Minibinder mutations against the ribonuclease P protein component

The target is the ribonuclease P protein component from Flavobacteriaceae.

Target sequence: MNQKFGKKDRLKSKKIIDRLFIEGKSVKSYPLKLVYVPEDNSDETGLNTAVSVPKKLVKTAVQRNRIKRLMREVFRKNKYLVINQLTSSYAFMFIYISRDEISYEQLEKSMIKVLEKFNDQHKAAEKVQ

Starting binder: DEEERETESNFNDIMKIALPSEREVRKYRRQFRRARDKIGFIRELLDIAFERYGLKDLFDFDQ

Backbone model:
């Protein structure tokens, strides 16, 4: 009865992924890279967020899943830093760019810094337009 | 051509994240180099990466 609901959600996510890879801009704060793109939902502000931990860098699935969970938790705690400054919706893709494990505290420092760089960079781009 | 340089960077990013085998990367790189429509190739490659190489996991829903 509701099989179409899941299909619709995946189609939206696929479209966002395509735009992130084709049109996205990025900022970095080791061990995080943030790729972002504005979304076309003009009446809403908000964030669609994805996390990626490349297999090439972090070999075991257990470790990758742990780092993904940390990235999500750290972002959830700190997304207030960007939400209040958004003028439109954005899609975010966080990529872990280290081979090493990381503590929550170290990842949080990097998350805060990368979000601050996003705030500076997207505001500068809007002013040039 | 600036967009073509950007599409090559995008191709490389997809390969890093999706992690096909080195043999598959060489195949896709050859196809990318031959493609007349580089952006169209990237879109098709993203379809493959979404279905086959776990790219759909990038949009894990919040729990």
């Amino acid at each position: 009865m509701n099989q179409k609901f899941g299909k619709k959600d995946r189609l939206k996510s696929k479209k966002i992924i395509d735009r992130l890879f084709i049109e996205g801009k990025s900022v970095k704060s080791y061990p995080l890279k943030l790729v972002y793109v504005p979304e076309d939902n003009s009446d809403e502000t908000g964030l669609n967020t994805a996390v990626s931990v490349p297999k090439k860098l972090v070999k075991t699935a257990v470790q990758r899943n742990r780092i993904k969970r940390l990235m999500r938790e750290v972002f959830r705690k700190n997304k207030y830093l960007v939400i209040n400054q958004l003028t439109s919706s954005y899609a975010f893709m966080f990529i872990y760019i280290s081979r090493d494990e990381i503590s929550y505290e170290q990842l949080e420092k990097s998350m805060i810094k990368v979000l601050e760089k996003f705030n500076d960079q997207h505001k500068a781009a809007e002013k040039v337009q | 051509d600036e967009e073509e340089r950007e599409t090559e960077s995008n191709f490389n990013d997809i390969m890093k994240i999706a992690l096909p085998s080195e043999r598959e990367v060489r195949k896709y790189r050859r196809q990318f180099r031959r493609a007349r429509d580089k952006i169209g190739f990237i879109r098709e490659l993203l379809d493959i990466a979404f279905e086959r190489y776990g790219l759909k996991d990038l949009f894990d829903f919040d729990q």

All structures and binding outcomes here are predictions, with no measurements behind them.

1. The first mutant changes I to L at position 14, in the binder's first helix, where isoleucine rests against target F21. With this mutation, predicted binding improves greatly, and the mutant becomes the parent for further changes. L14 still meets F21, while binder D13 gains target K33, and binder E22 forms a salt bridge with target K56. Leucine's shape may seat the helix better.

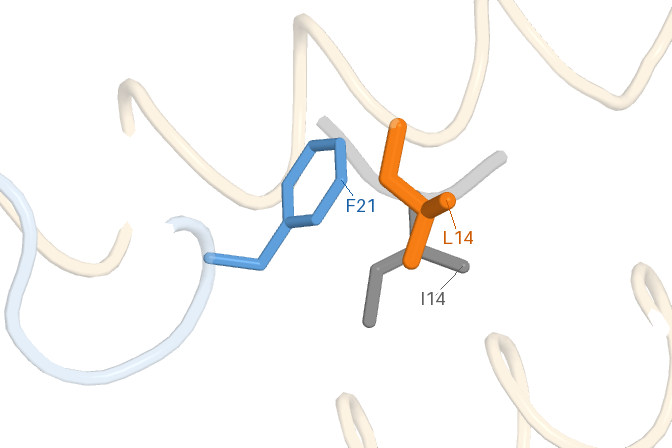
I to L at position 14 beside target F21, with the old side chain gray, the new one orange and target residues blue. Throughout, dashed lines are the polar contacts of just the one model drawn; a bond that most other predictions lack is treated as absent in the text.

2. This mutant combines T to N at position 7, Y to I at position 53 and D to P at position 60. Binder T7 has no stable partner, Y53 touches target K55, and D60 makes a backbone hydrogen bond with target V51 and a salt bridge with target R72. Benchmarked against the parent, it ranks far lower for predicted binding and is dropped. No reliable pose emerges. Proline may distort the loop, but its effect is not isolated.

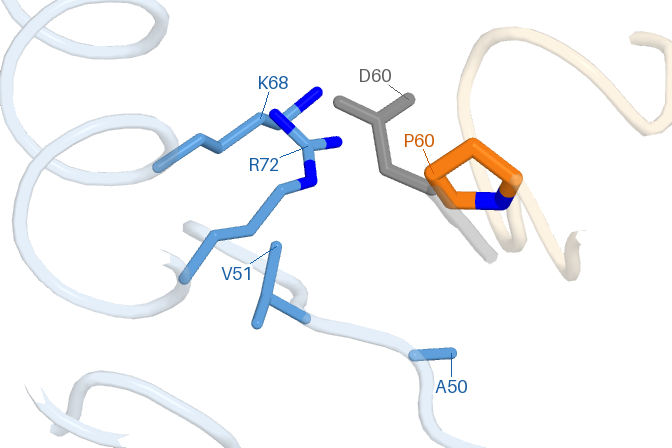
D to P at position 60, with target A50, V51, K68 and R72.

3. D to Y at position 13 replaces a first-helix aspartate that touches target I95 and pairs with target K33. The mutant's predicted affinity comes out behind the parent's, so aspartate stays. Tyrosine touches both residues but cannot form the salt bridge, suggesting that the charge matters.

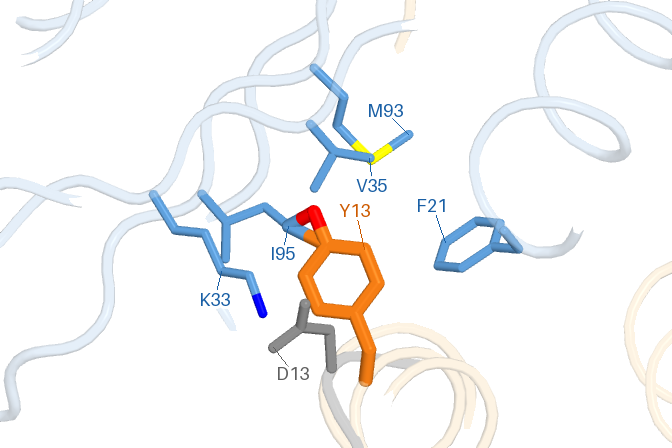
D to Y at position 13, with target F21, K33 and I95.

4. D to K at position 60 reverses the charge of the loop residue bonded to target V51 and R72. The predicted verdict is an equivalent binder, and the parent stands. Lysine loses both bonds and only grazes target T49 and A50, while binder F61 gains target T49. The loop seems able to compensate.

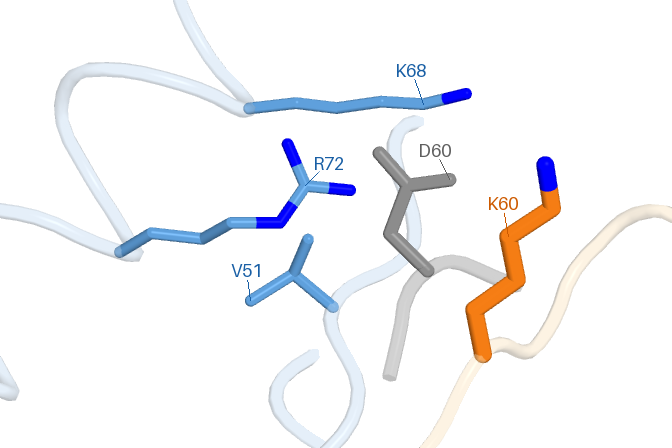
D to K at position 60, with target V51, K68 and R72.

5. Next come F to A at position 50 and F to M at position 61. Binder F50, in the third helix, touches target K14 and I17, while F61, in the terminal loop, meets target S13, I17 and A50. For predicted binding, the pair is beneficial, and both are kept. Alanine just brushes K14, and methionine lies against target I16, I17 and A50. A flexible side chain may suit this nonpolar patch, though either mutation could be responsible.

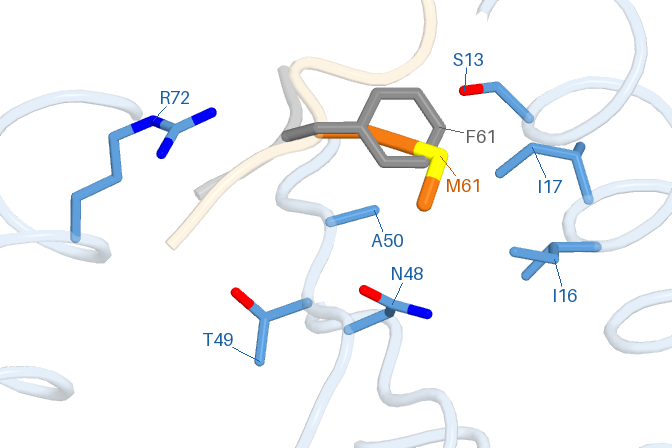
F to M at position 61, with target S13, I16, I17 and A50.

6. L to F at position 19 alters a loop residue that only skims target K56. With phenylalanine there, modelled binding improves, making this the parent. F19 itself has no lasting contact, but binder K16 gains target P54 and binder P20 gains target K55, as some other contacts lapse. The benefit may be indirect, through the loop's shape.

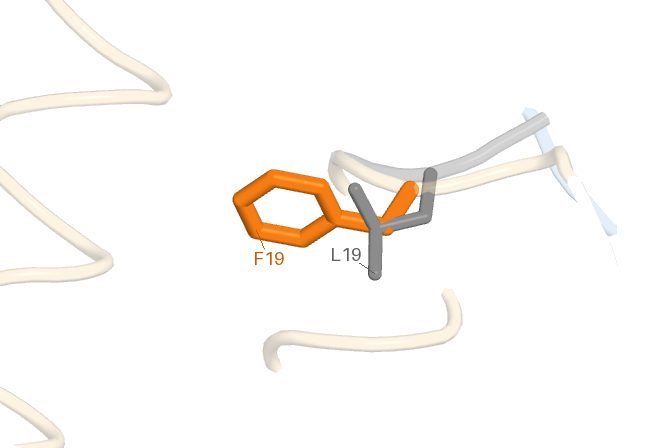
L to F at position 19, with no target residue near enough to draw.

7. F to I at position 59 changes a loop residue that lies against target I17, F21 and M93 and shares a backbone bond with target V51. Compared with the parent, the mutant ranks about equally for predicted binding and is set aside. Isoleucine loses the backbone bond but keeps the nonpolar partners, so the ring appears dispensable.

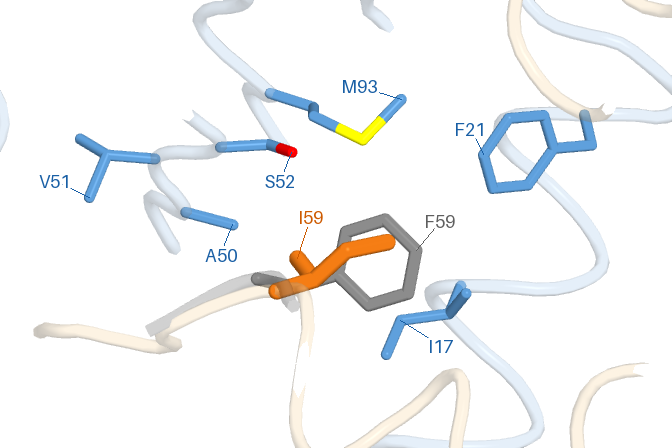
F to I at position 59, with target I17, F21, V51 and M93.

8. This mutant carries P to E at position 20, I to F at position 39 and M to W at position 61. Binder P20 touches target K55, I39 touches target I22, and M61 meets target S13, I16, I17 and A50. Predicted affinity falls far behind that of the parent, which is retained. The complex cannot be modelled with confidence. The larger rings may crowd the interface, or losing proline may loosen its loop.

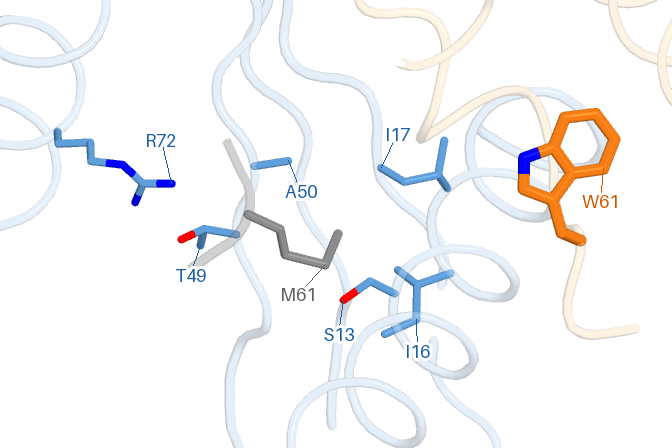
M to W at position 61, laid onto the parent's pose, with target S13, I16, I17 and A50.

9. K to L at position 16 accompanies A to R at position 50. Binder K16 touches target P54 and bonds to the backbone of target K55 and K56, while binder A50 has no regular partner. The computed verdict is a comparable binder, leaving the parent unchanged. Leucine meets target P54, K56 and L57 without those backbone bonds. Arginine pairs with target D18 but sits near the positive target K14. Gains and costs plausibly cancel.

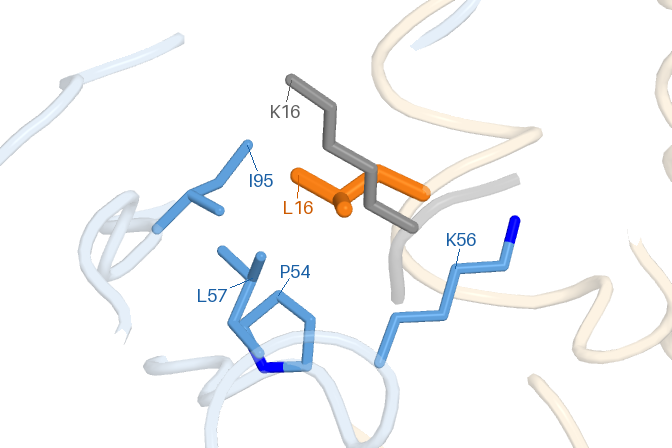
K to L at position 16, with target P54, K56 and L57.

10. L to E at position 46 replaces a third-helix leucine lying against target D18 and F21. For predicted binding, the mutation is very harmful, and leucine stays. There is no trustworthy pose, but a carboxylate would probably be repelled by D18 and costly to bury against F21.

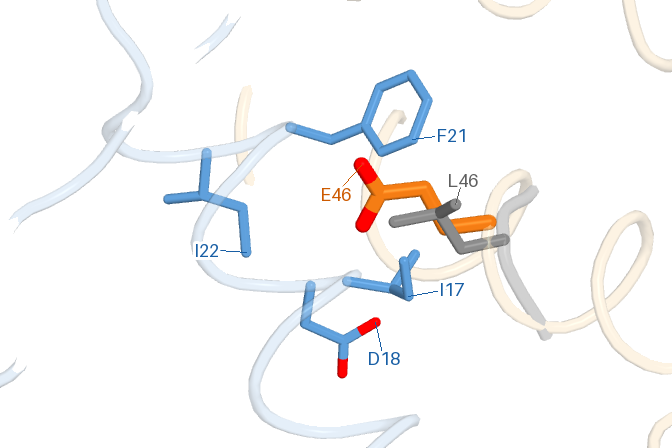
L to E at position 46, laid onto the parent's pose, with target I17, D18, F21 and I22.

11. The mutations here are S to Q at position 9, I to D at position 17 and P to Y at position 20. Binder S9 hydrogen-bonds to target K33. Binder I17 touches target F21, P54 and I95 and bonds to the backbone of target K55, which binder P20 also contacts. When these are introduced, predicted binding weakens sharply, and none is kept. The binder's placement is uncertain. Charge at the nonpolar position 17 is a plausible cause, though untested alone.

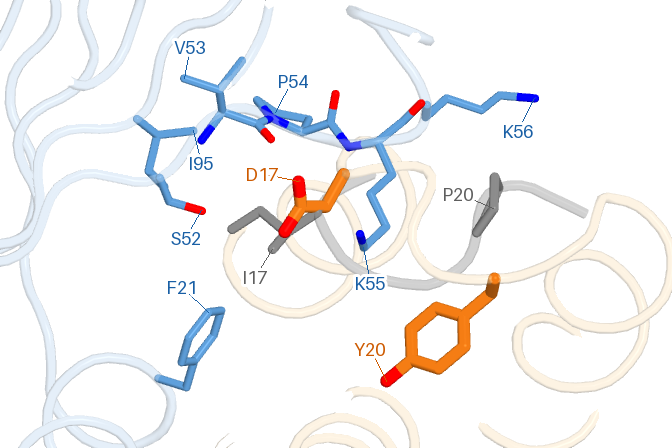
I to D at position 17 and P to Y at position 20, laid onto the parent's pose, with target F21, P54, K55 and I95.

12. L to V at position 46 joins F to I at position 59. The leucine touches target D18 and F21, and the phenylalanine target I17, F21 and M93. Against the parent, this mutant ranks far lower for predicted binding and is discarded. Valine keeps F21 but loses D18, while isoleucine retains the nonpolar partners and adds target A50. Since the mutation at 59 is neutral alone, suspicion falls on valine, which is shorter and less suited to a helix.

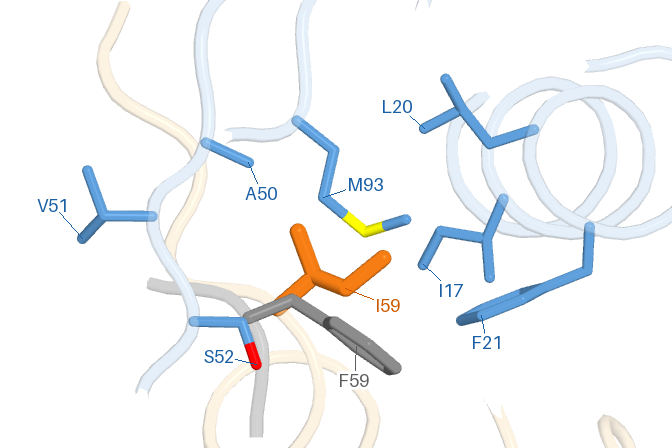
F to I at position 59, with target I17, F21, A50 and M93.

13. This mutant unites K to L at position 16, A to R at position 50 and F to I at position 59. In the parent, the lysine engages target P54, K55 and K56, the alanine has no steady partner, and the phenylalanine meets target I17, F21, V51 and M93. Predicted affinity comes out ahead, and all three are carried forward. Leucine touches target P54 and L57, arginine pairs with target D18, and isoleucine touches target F21 and M93. Binder M15 and F19 gain backbone hydrogen bonds to target K56. Mutants 7 and 9 are each neutral, so small benefits may add up, but the contacts do not clearly explain the gain.

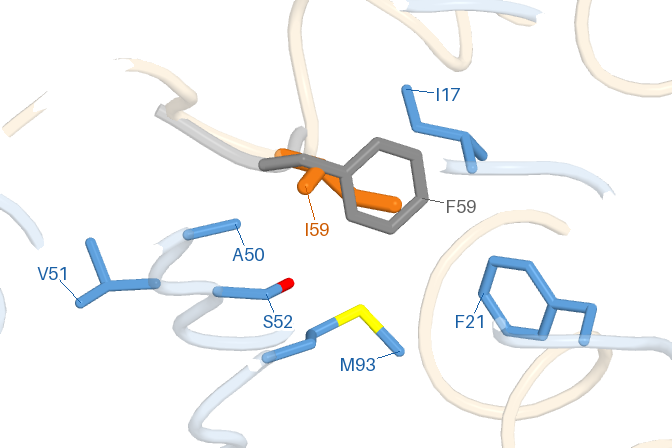
F to I at position 59, with target I17, F21, V51 and M93.

14. R to Y at position 50 replaces the arginine that touches target K14 and pairs with target D18. The predicted verdict is an equivalent binder, so arginine remains. Tyrosine hydrogen-bonds to D18 and the K14 backbone. These bonds, with relief from charge repulsion, may offset the lost salt bridge.

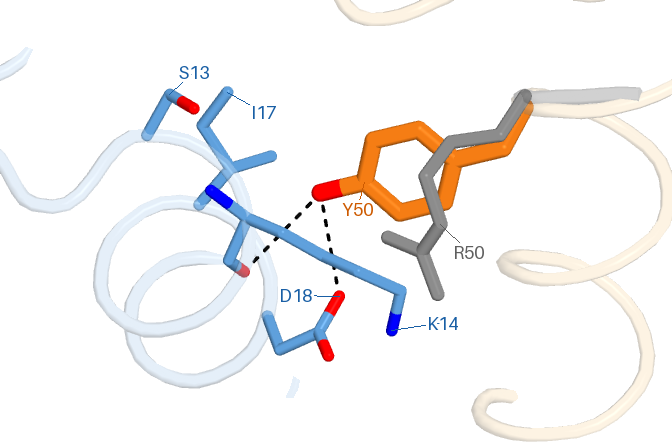
R to Y at position 50, with target K14 and D18.

15. D to H at position 60 comes with Q to L at position 63. Binder D60 bonds to the target V51 backbone and pairs with target K68 and R72, while binder Q63 has no settled contact. For predicted binding, the pair is inconsequential and is not adopted. Histidine keeps the backbone bond and hydrogen-bonds to K68, and leucine reaches target N48. Negative charge at 60 again appears optional.

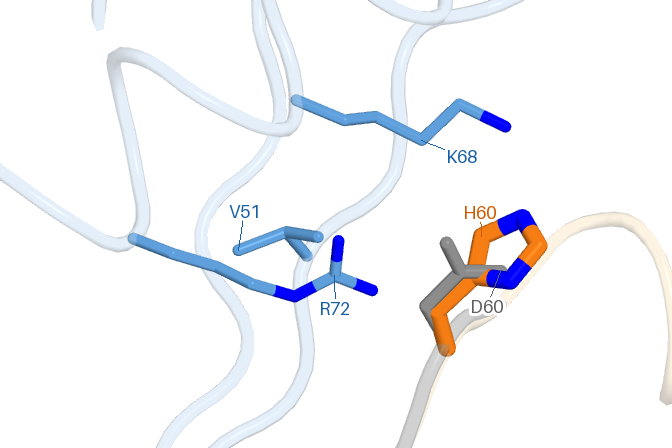
D to H at position 60, with target V51, K68 and R72.

16. This mutant has I to Y at position 17, L to M at position 46 and I to F at position 59. All the old residues touch target F21, with position 17 also meeting target I95, position 46 target D18 and I22, and position 59 target M93. With these mutations, modelled binding weakens greatly, and the parent stands. Tyrosine trades I95 for target S52, methionine adds target I17, and phenylalanine trades F21 for target I17. The terminal loop loses hydrogen bonds to target V51 and S52. Added bulk may displace it, though no single mutation can be blamed.

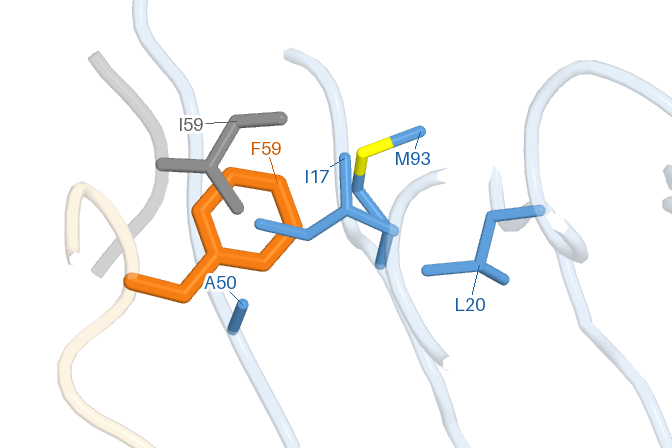
I to F at position 59, with the parent laid onto the new pose beside target I17, L20, A50 and M93.

17. D to N at position 13 is paired with L to Y at position 46. The aspartate touches target F21 and I95 and forms a salt bridge with target K33, and the leucine meets target D18, F21 and I22. Benchmarked against the parent, the mutant ranks lower for predicted binding and is dropped. Asparagine loses F21 and replaces the salt bridge with a hydrogen bond. Tyrosine keeps leucine's partners and hydrogen-bonds to D18. Lost charge would fit mutant 3, but tyrosine's size may contribute.

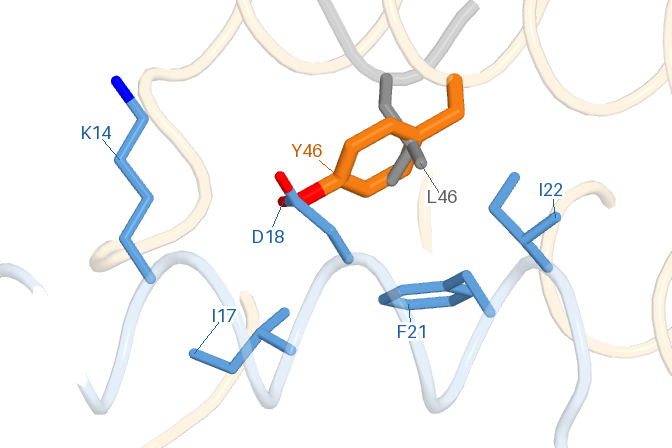
L to Y at position 46, with target D18, F21 and I22.

18. D to W at position 13 replaces the same aspartate beside target F21, K33 and I95. Predicted affinity comes out far behind the parent's, and aspartate stays. Tryptophan spreads over target F21, V35, M93 and I95 but loses K33. The wider nonpolar contact apparently cannot replace the salt bridge, and the large ring may disturb nearby packing.

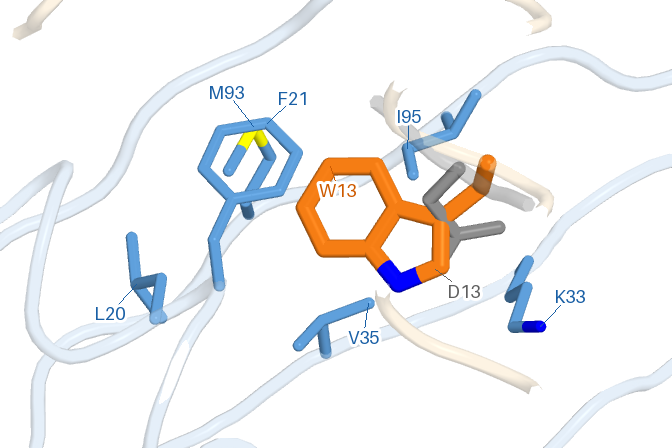
D to W at position 13, with target F21, K33, V35, M93 and I95.

The best design is mutant 13, predicted to bind far better than the start. It carries L14, L16, F19, R50, I59 and M61.

Final binder: DEEERETESNFNDLMLIAFPSEREVRKYRRQFRRARDKIGFIRELLDIARERYGLKDLIDMDQ

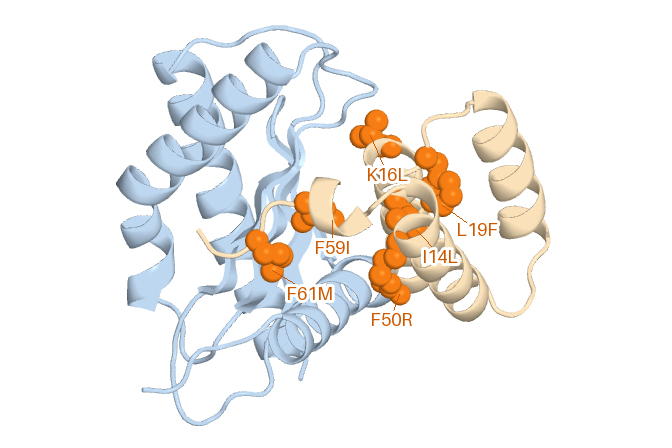
The final complex, with the target pale blue, the binder pale orange and side chains that differ from the start as orange spheres.

The predictions favor medium-sized aliphatic side chains around target F21, supplied by binder L14, I17, I42, L46 and I59, and a negative residue at binder position 13 to pair with target K33. Around this core, binder M61 covers target I16 and A50, binder L16 meets target P54 and L57, and the terminal loop hydrogen-bonds along target T49, V51 and S52. Binder L16, R50 and I59 help when combined, and binder F19 seems to help indirectly. Position 50 accepts arginine or tyrosine facing target D18, and position 60 accepts aspartate, lysine or histidine.

The predictions most clearly disfavor aromatic residues at binder position 13 and glutamate or, probably, valine at 46. Aspartate or tyrosine at 17, methionine or tyrosine at 46, proline at 60, tryptophan at 61 and replacement of binder P20 also warrant caution, although each appears only alongside other mutations.